Interviewer: The target is a PvuRts1 I-like SET and RING associated domain-containing protein from Clostridium perfringens, possibly just one domain of it. Its site spans loops, strands and a helical stretch, and the binder is an antibody Fv.

The target sequence is: MGNSVKYGIKRNCGDIDSNIRFKYIYEVCNSFGKNYKGFQRGYCNLPFEEEYALWFPKFYENSIWKNELRDNKKFIFEKFIGDLSKSLEMLEDNIAKHRAKRVVFTKKNGMYEFIGIYEIQPEMSRKEGCSVYKRINETIEKIND

The starting design is: VH: QVQLQESGPGLVKPSETLSLTCTVSGFSLSYYFWHWVRQAPGKGLEWLGVISYEGKTLYNTPFTSRLTISVDTSKNQFSLKLSSVTAADTAVYYCARLIGSRIDHWGQGTLVTVSS VL: EIVLTQSPDFQSVTPKEKVTITCRASQSVLDDLHWYQQKPDQSPKLLIKHATFLASGIPSRFSGSGSGTDFTLTINSLEAEDAATYYCQQSDSEEFTFGQGTKLEIK

How are the variants judged?

Designer: All structures and binding outcomes here are computed, not measured. Each variant is made from the best design so far, the baseline, and compared with it. Numbering runs sequentially along each chain rather than following an antibody scheme.

Interviewer: What verdict would you give light p.Leu30Thr?

Designer: Favourable; predicted binding goes up. In CDR-L1, leucine rests against target Pro47, whereas threonine meets target Asn45 and hydrogen-bonds to it. A small polar side chain seems to suit this spot, even though light Asp31 loses its salt bridge to target Arg99. The edit joins the baseline.

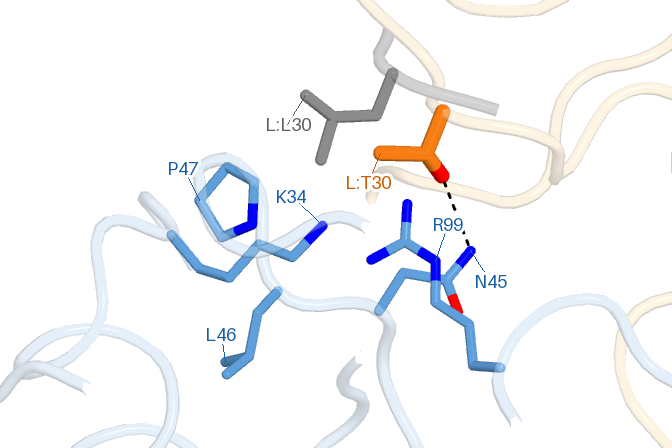
Light p.Leu30Thr is shown with the old side chain gray, the new one orange and target residues, including Asn45, Pro47 and Arg99, blue. In every panel, a dashed line is a polar contact in that particular model; some don't hold up in repeat predictions, and the text doesn't count them.

Interviewer: Does the light p.Phe53Leu variant show enhanced affinity?

Designer: Yes, predicted affinity is greatly enhanced. The CDR-L2 phenylalanine touches target Ala96 and His98, while leucine lies against target Asp93, and light Lys49 gains packing there too. The smaller side chain may let this region settle better against the helix. This edit is also kept.

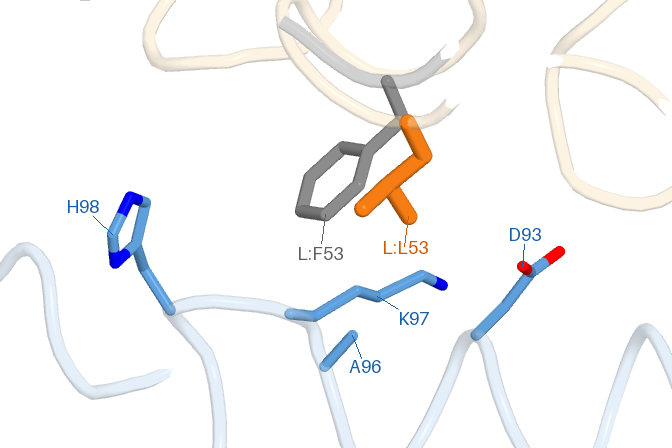
Light p.Phe53Leu is shown with target Asp93, Ala96 and His98.

Interviewer: How does heavy p.Thr57Tyr affect recognition of the target?

Designer: Modelled recognition looks essentially the same. Either residue at this CDR-H2 position only grazes target Phe39, so the added ring apparently finds little to do. The baseline keeps threonine.

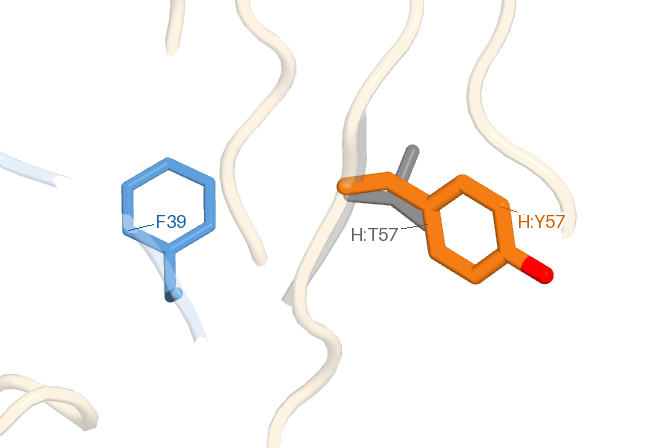
Heavy p.Thr57Tyr is shown with target Phe39.

Interviewer: Is light p.Asp92Leu an upgrade?

Designer: No, it is a large predicted downgrade. This CDR-L3 aspartate forms a salt bridge with target Lys34, and its backbone hydrogen-bonds to target Tyr36. Leucine cannot pair with the lysine's charge, a plausible cause, though the variant yields no reliable bound structure to inspect. Aspartate stays.

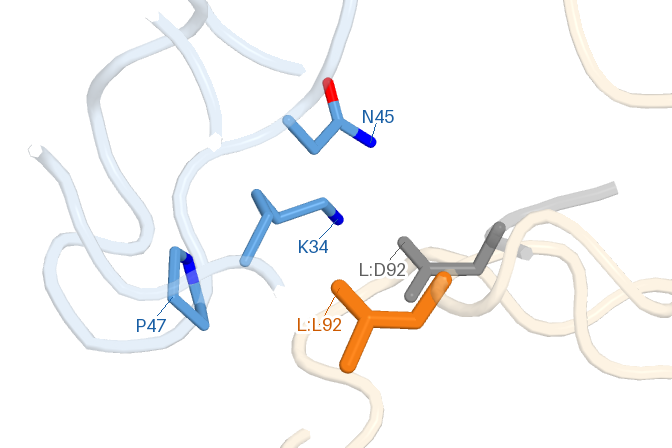
Light p.Asp92Leu is shown with target Lys34, Asn45 and Pro47.

Interviewer: Does light p.His50Gln make this a weaker binder?

Designer: Not weaker, just equivalent in the predictions. The CDR-L2 histidine leans on target Lys97, while glutamine makes no lasting contact. That suggests the packing contributes little. The baseline is unchanged.

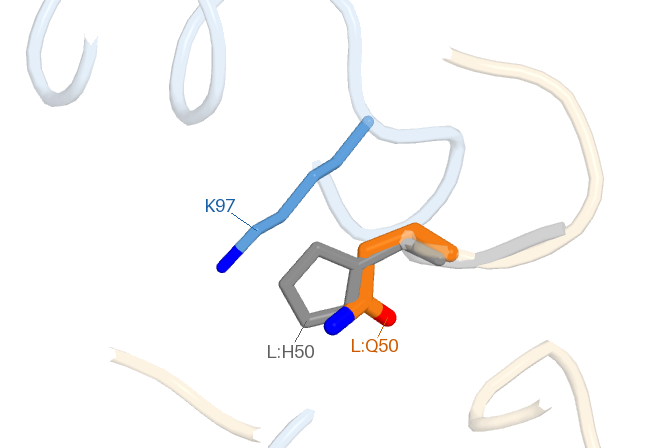
Light p.His50Gln is shown with target Lys97.

Interviewer: What is your verdict on light p.Asp92Gln together with light p.Phe96Gln?

Designer: Unfavourable; predicted binding falls sharply. In CDR-L3, the charge facing target Lys34 disappears, along with a ring that brushes target Arg41. The new complex is too uncertain to read, and neither edit is isolated. Still, both variants lacking light Asp92 fare badly, which hints that its charge matters. Neither edit is kept.

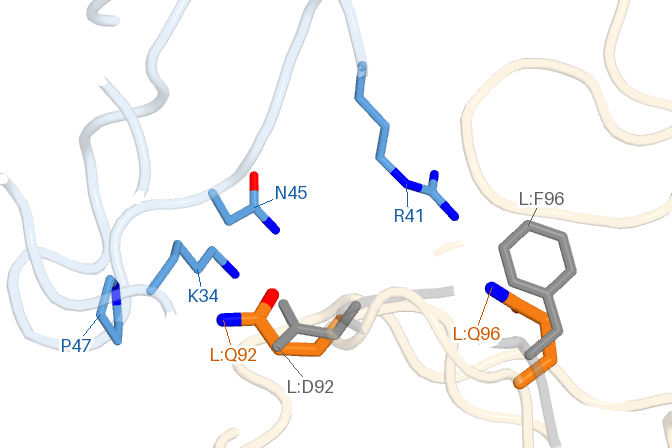
Light p.Asp92Gln and p.Phe96Gln are shown with target Lys34, Arg41, Asn45 and Pro47.

Interviewer: Does heavy p.Val50Pro enhance affinity over the baseline?

Designer: No, computed affinity is diminished. Both residues pack against target Phe39 from CDR-H2, so the local contact does not explain it. Elsewhere, heavy Tyr31 loses touch with target Asn62. Proline restricts the backbone and lacks an amide hydrogen, so it might disturb the surrounding structure. Valine stays.

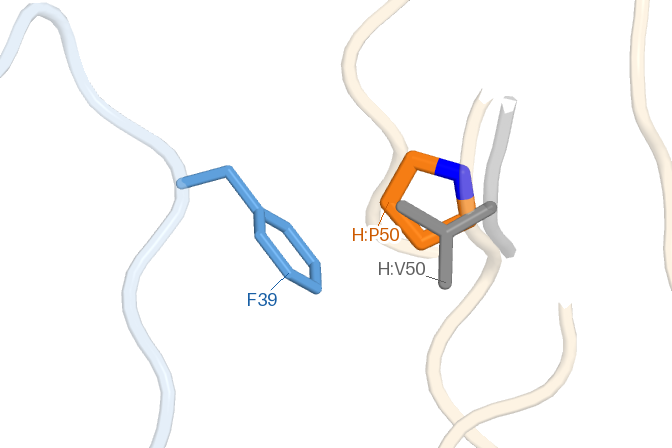
Heavy p.Val50Pro is shown with target Phe39.

Interviewer: What do light p.Leu53Thr and light p.Glu94Asp together do to recognition?

Designer: Predicted recognition suffers badly. Light residue 53 trades target Asp93 for Lys97, and light Lys49 loses its packing against that aspartate. In CDR-L3, glutamate hydrogen-bonds to the backbone of target Lys37, Gly38 and Phe39, but aspartate, one carbon shorter, keeps only the Lys37 bond. Either edit or both could be responsible, and both are dropped.

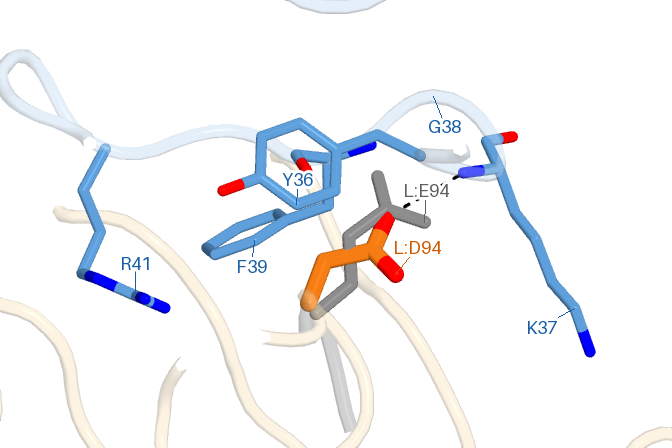
Light p.Glu94Asp is shown with target Tyr36, Lys37, Gly38 and Phe39.

Interviewer: Is heavy p.Tyr31Gly with heavy p.Leu98Glu an upgrade?

Designer: Yes, a predicted upgrade. The CDR-H1 tyrosine covers target Asn62, Ser63 and Ile64, while glycine only skims the latter two. In CDR-H3, leucine has no stable partner on the target, but glutamate lies against target Arg41 and forms a salt bridge with it. The backbone hydrogen bond to that arginine also passes from light Ser91 to light Glu94. The new charge pair is an appealing explanation, but the edits' effects cannot be separated. Both enter the baseline.

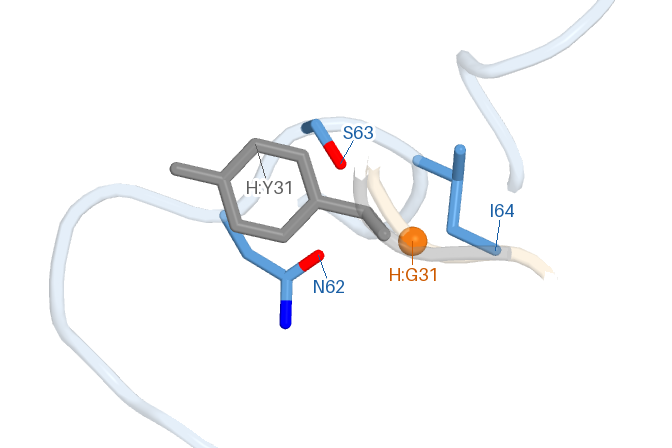
Heavy p.Tyr31Gly is shown with target Asn62, Ser63 and Ile64.

Interviewer: Could you tell me whether heavy p.Ser30Glu weakens binding?

Designer: Expected binding is no weaker, just equivalent. This CDR-H1 position keeps its backbone hydrogen bond to target Ser63, and glutamate adds packing and another hydrogen bond there. The cost of stripping water from a carboxylate may offset that, as may heavy Arg102 now sitting near the similarly charged target Lys97. Serine stays.

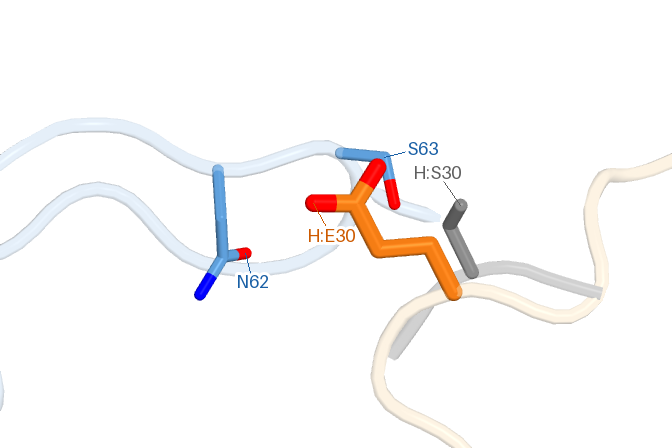
Heavy p.Ser30Glu is shown with target Asn62 and Ser63.

Interviewer: What verdict does light p.Glu94Ala get?

Designer: Unfavourable; computed binding goes down. Alanine retains the backbone hydrogen bond to target Arg41 but loses the packing against target Tyr36 and Phe39 and the bonds to that loop's backbone. A carboxylate with enough reach to accept hydrogen bonds from the loop seems to matter, which also fits the aspartate variant. Glutamate stays.

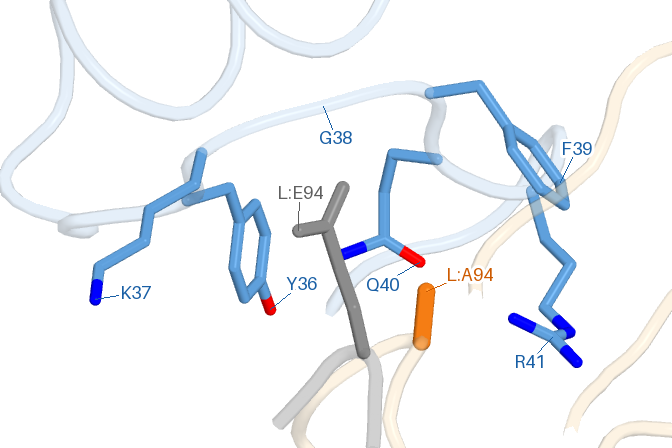
Light p.Glu94Ala is shown with the target loop from Tyr36 to Arg41.

Interviewer: Does the heavy p.Arg102Tyr variant show enhanced affinity?

Designer: No, predicted affinity is comparable. CDR-H3 exchanges a salt bridge with target Asp93 for a hydrogen bond to target Lys86. That lysine also swaps one positive neighbour, heavy Arg97, for another, light Lys49. The trades may roughly cancel, and the baseline keeps arginine.

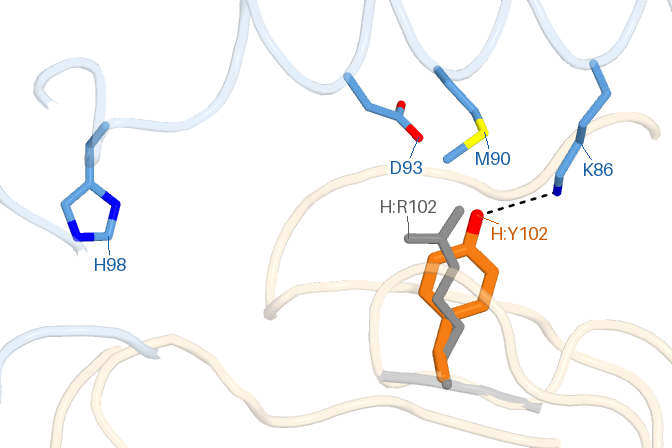
Heavy p.Arg102Tyr is shown with target Lys86, Met90 and Asp93.

Interviewer: Could you help me understand how heavy p.Lys56Ile affects recognition?

Designer: Predicted recognition is essentially unchanged. Both side chains sit against target Phe39 from CDR-H2. Lysine's hydrocarbon stem probably offers the ring much the same surface as isoleucine does. Lysine remains.

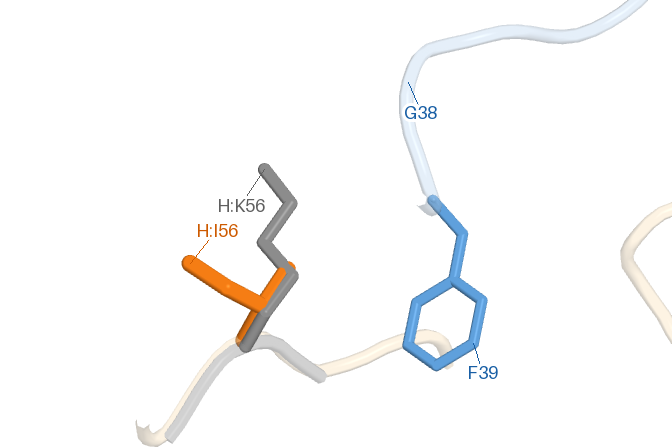
Heavy p.Lys56Ile is shown with target Gly38 and Phe39.

Interviewer: Is heavy p.Ser30Asn with heavy p.Gly31Asp an upgrade?

Designer: No, the prediction is more of a sidegrade. Asparagine preserves the backbone bond to target Ser63. Aspartate, where glycine has little contact, hydrogen-bonds to that serine and packs against target Asn62 and Ile64. However, heavy Tyr32 loses its contact with target Phe80, perhaps offsetting the gains. Neither edit is carried forward.

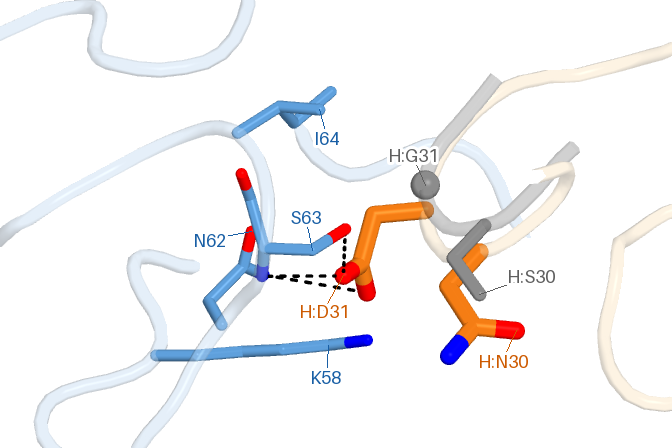
Heavy p.Ser30Asn and p.Gly31Asp are shown with target Asn62, Ser63 and Ile64.

Interviewer: Does light p.Thr52Arg give a weaker binder?

Designer: Not weaker; it is modelled as equivalent. The CDR-L2 threonine has no consistent target contact, while arginine reaches the backbone of target Ala96 with a hydrogen bond. Heavy Arg102 also ends up near target Lys97. That repulsion, or the cost of ordering a flexible side chain, could absorb any benefit. Threonine stays.

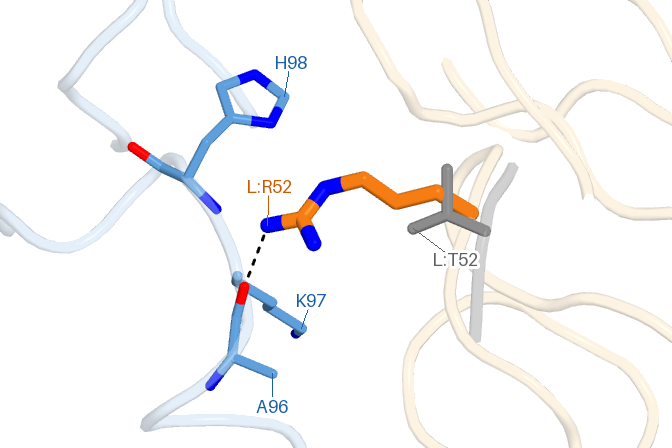
Light p.Thr52Arg is shown with target Ala96, Lys97 and His98.

Interviewer: Which design ranks best overall?

Designer: The one carrying light p.Leu30Thr and p.Phe53Leu with heavy p.Tyr31Gly and p.Leu98Glu. Its predicted binding is far better than the starting design's, and its interface is modelled with confidence.

Its sequence is: VH: QVQLQESGPGLVKPSETLSLTCTVSGFSLSGYFWHWVRQAPGKGLEWLGVISYEGKTLYNTPFTSRLTISVDTSKNQFSLKLSSVTAADTAVYYCAREIGSRIDHWGQGTLVTVSS VL: EIVLTQSPDFQSVTPKEKVTITCRASQSVTDDLHWYQQKPDQSPKLLIKHATLLASGIPSRFSGSGSGTDFTLTINSLEAEDAATYYCQQSDSEEFTFGQGTKLEIK

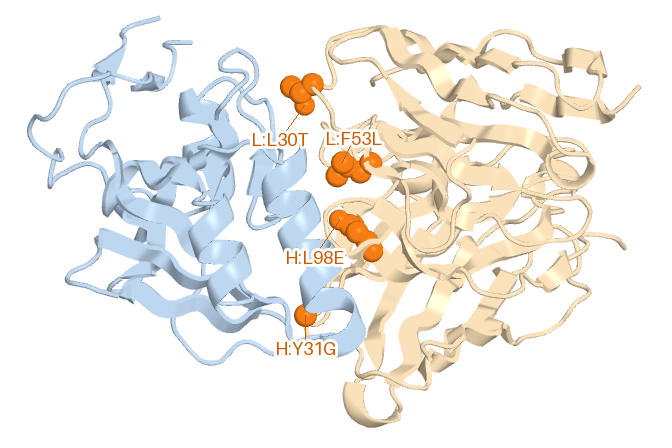
The whole complex is shown with the target pale blue, the binder pale orange and side chains that differ from the start as orange spheres.

Interviewer: What does this target want from a binder?

Designer: The predictions favour acidic side chains facing the target loop from Lys34 to Arg41. Light Asp92 pairs with the lysine, light Glu94 reaches the loop backbone, and heavy Glu98 pairs with the arginine, though its benefit is seen only alongside heavy Gly31. They also favour a small hydrogen-bonding residue at light 30, beside target Asn45, and leucine over phenylalanine at light 53, against target Asp93.

In the best model, heavy Phe33, Val50, Lys56 and Leu58 supply nonpolar surface for target Phe39, heavy Ile99 meets target Trp65, Phe80 and Met90, and light Lys49 forms salt bridges with target Glu89 and Asp93. Most of those binder positions are not varied, so their importance is inferred from the structure.

The predictions argue against neutralising light Asp92, shortening light Glu94 or placing proline at heavy 50. Extra hydrogen bonds from heavy 30 and 31 or light 52 bring no clear predicted gain, so a new contact is best weighed against what shifts around it.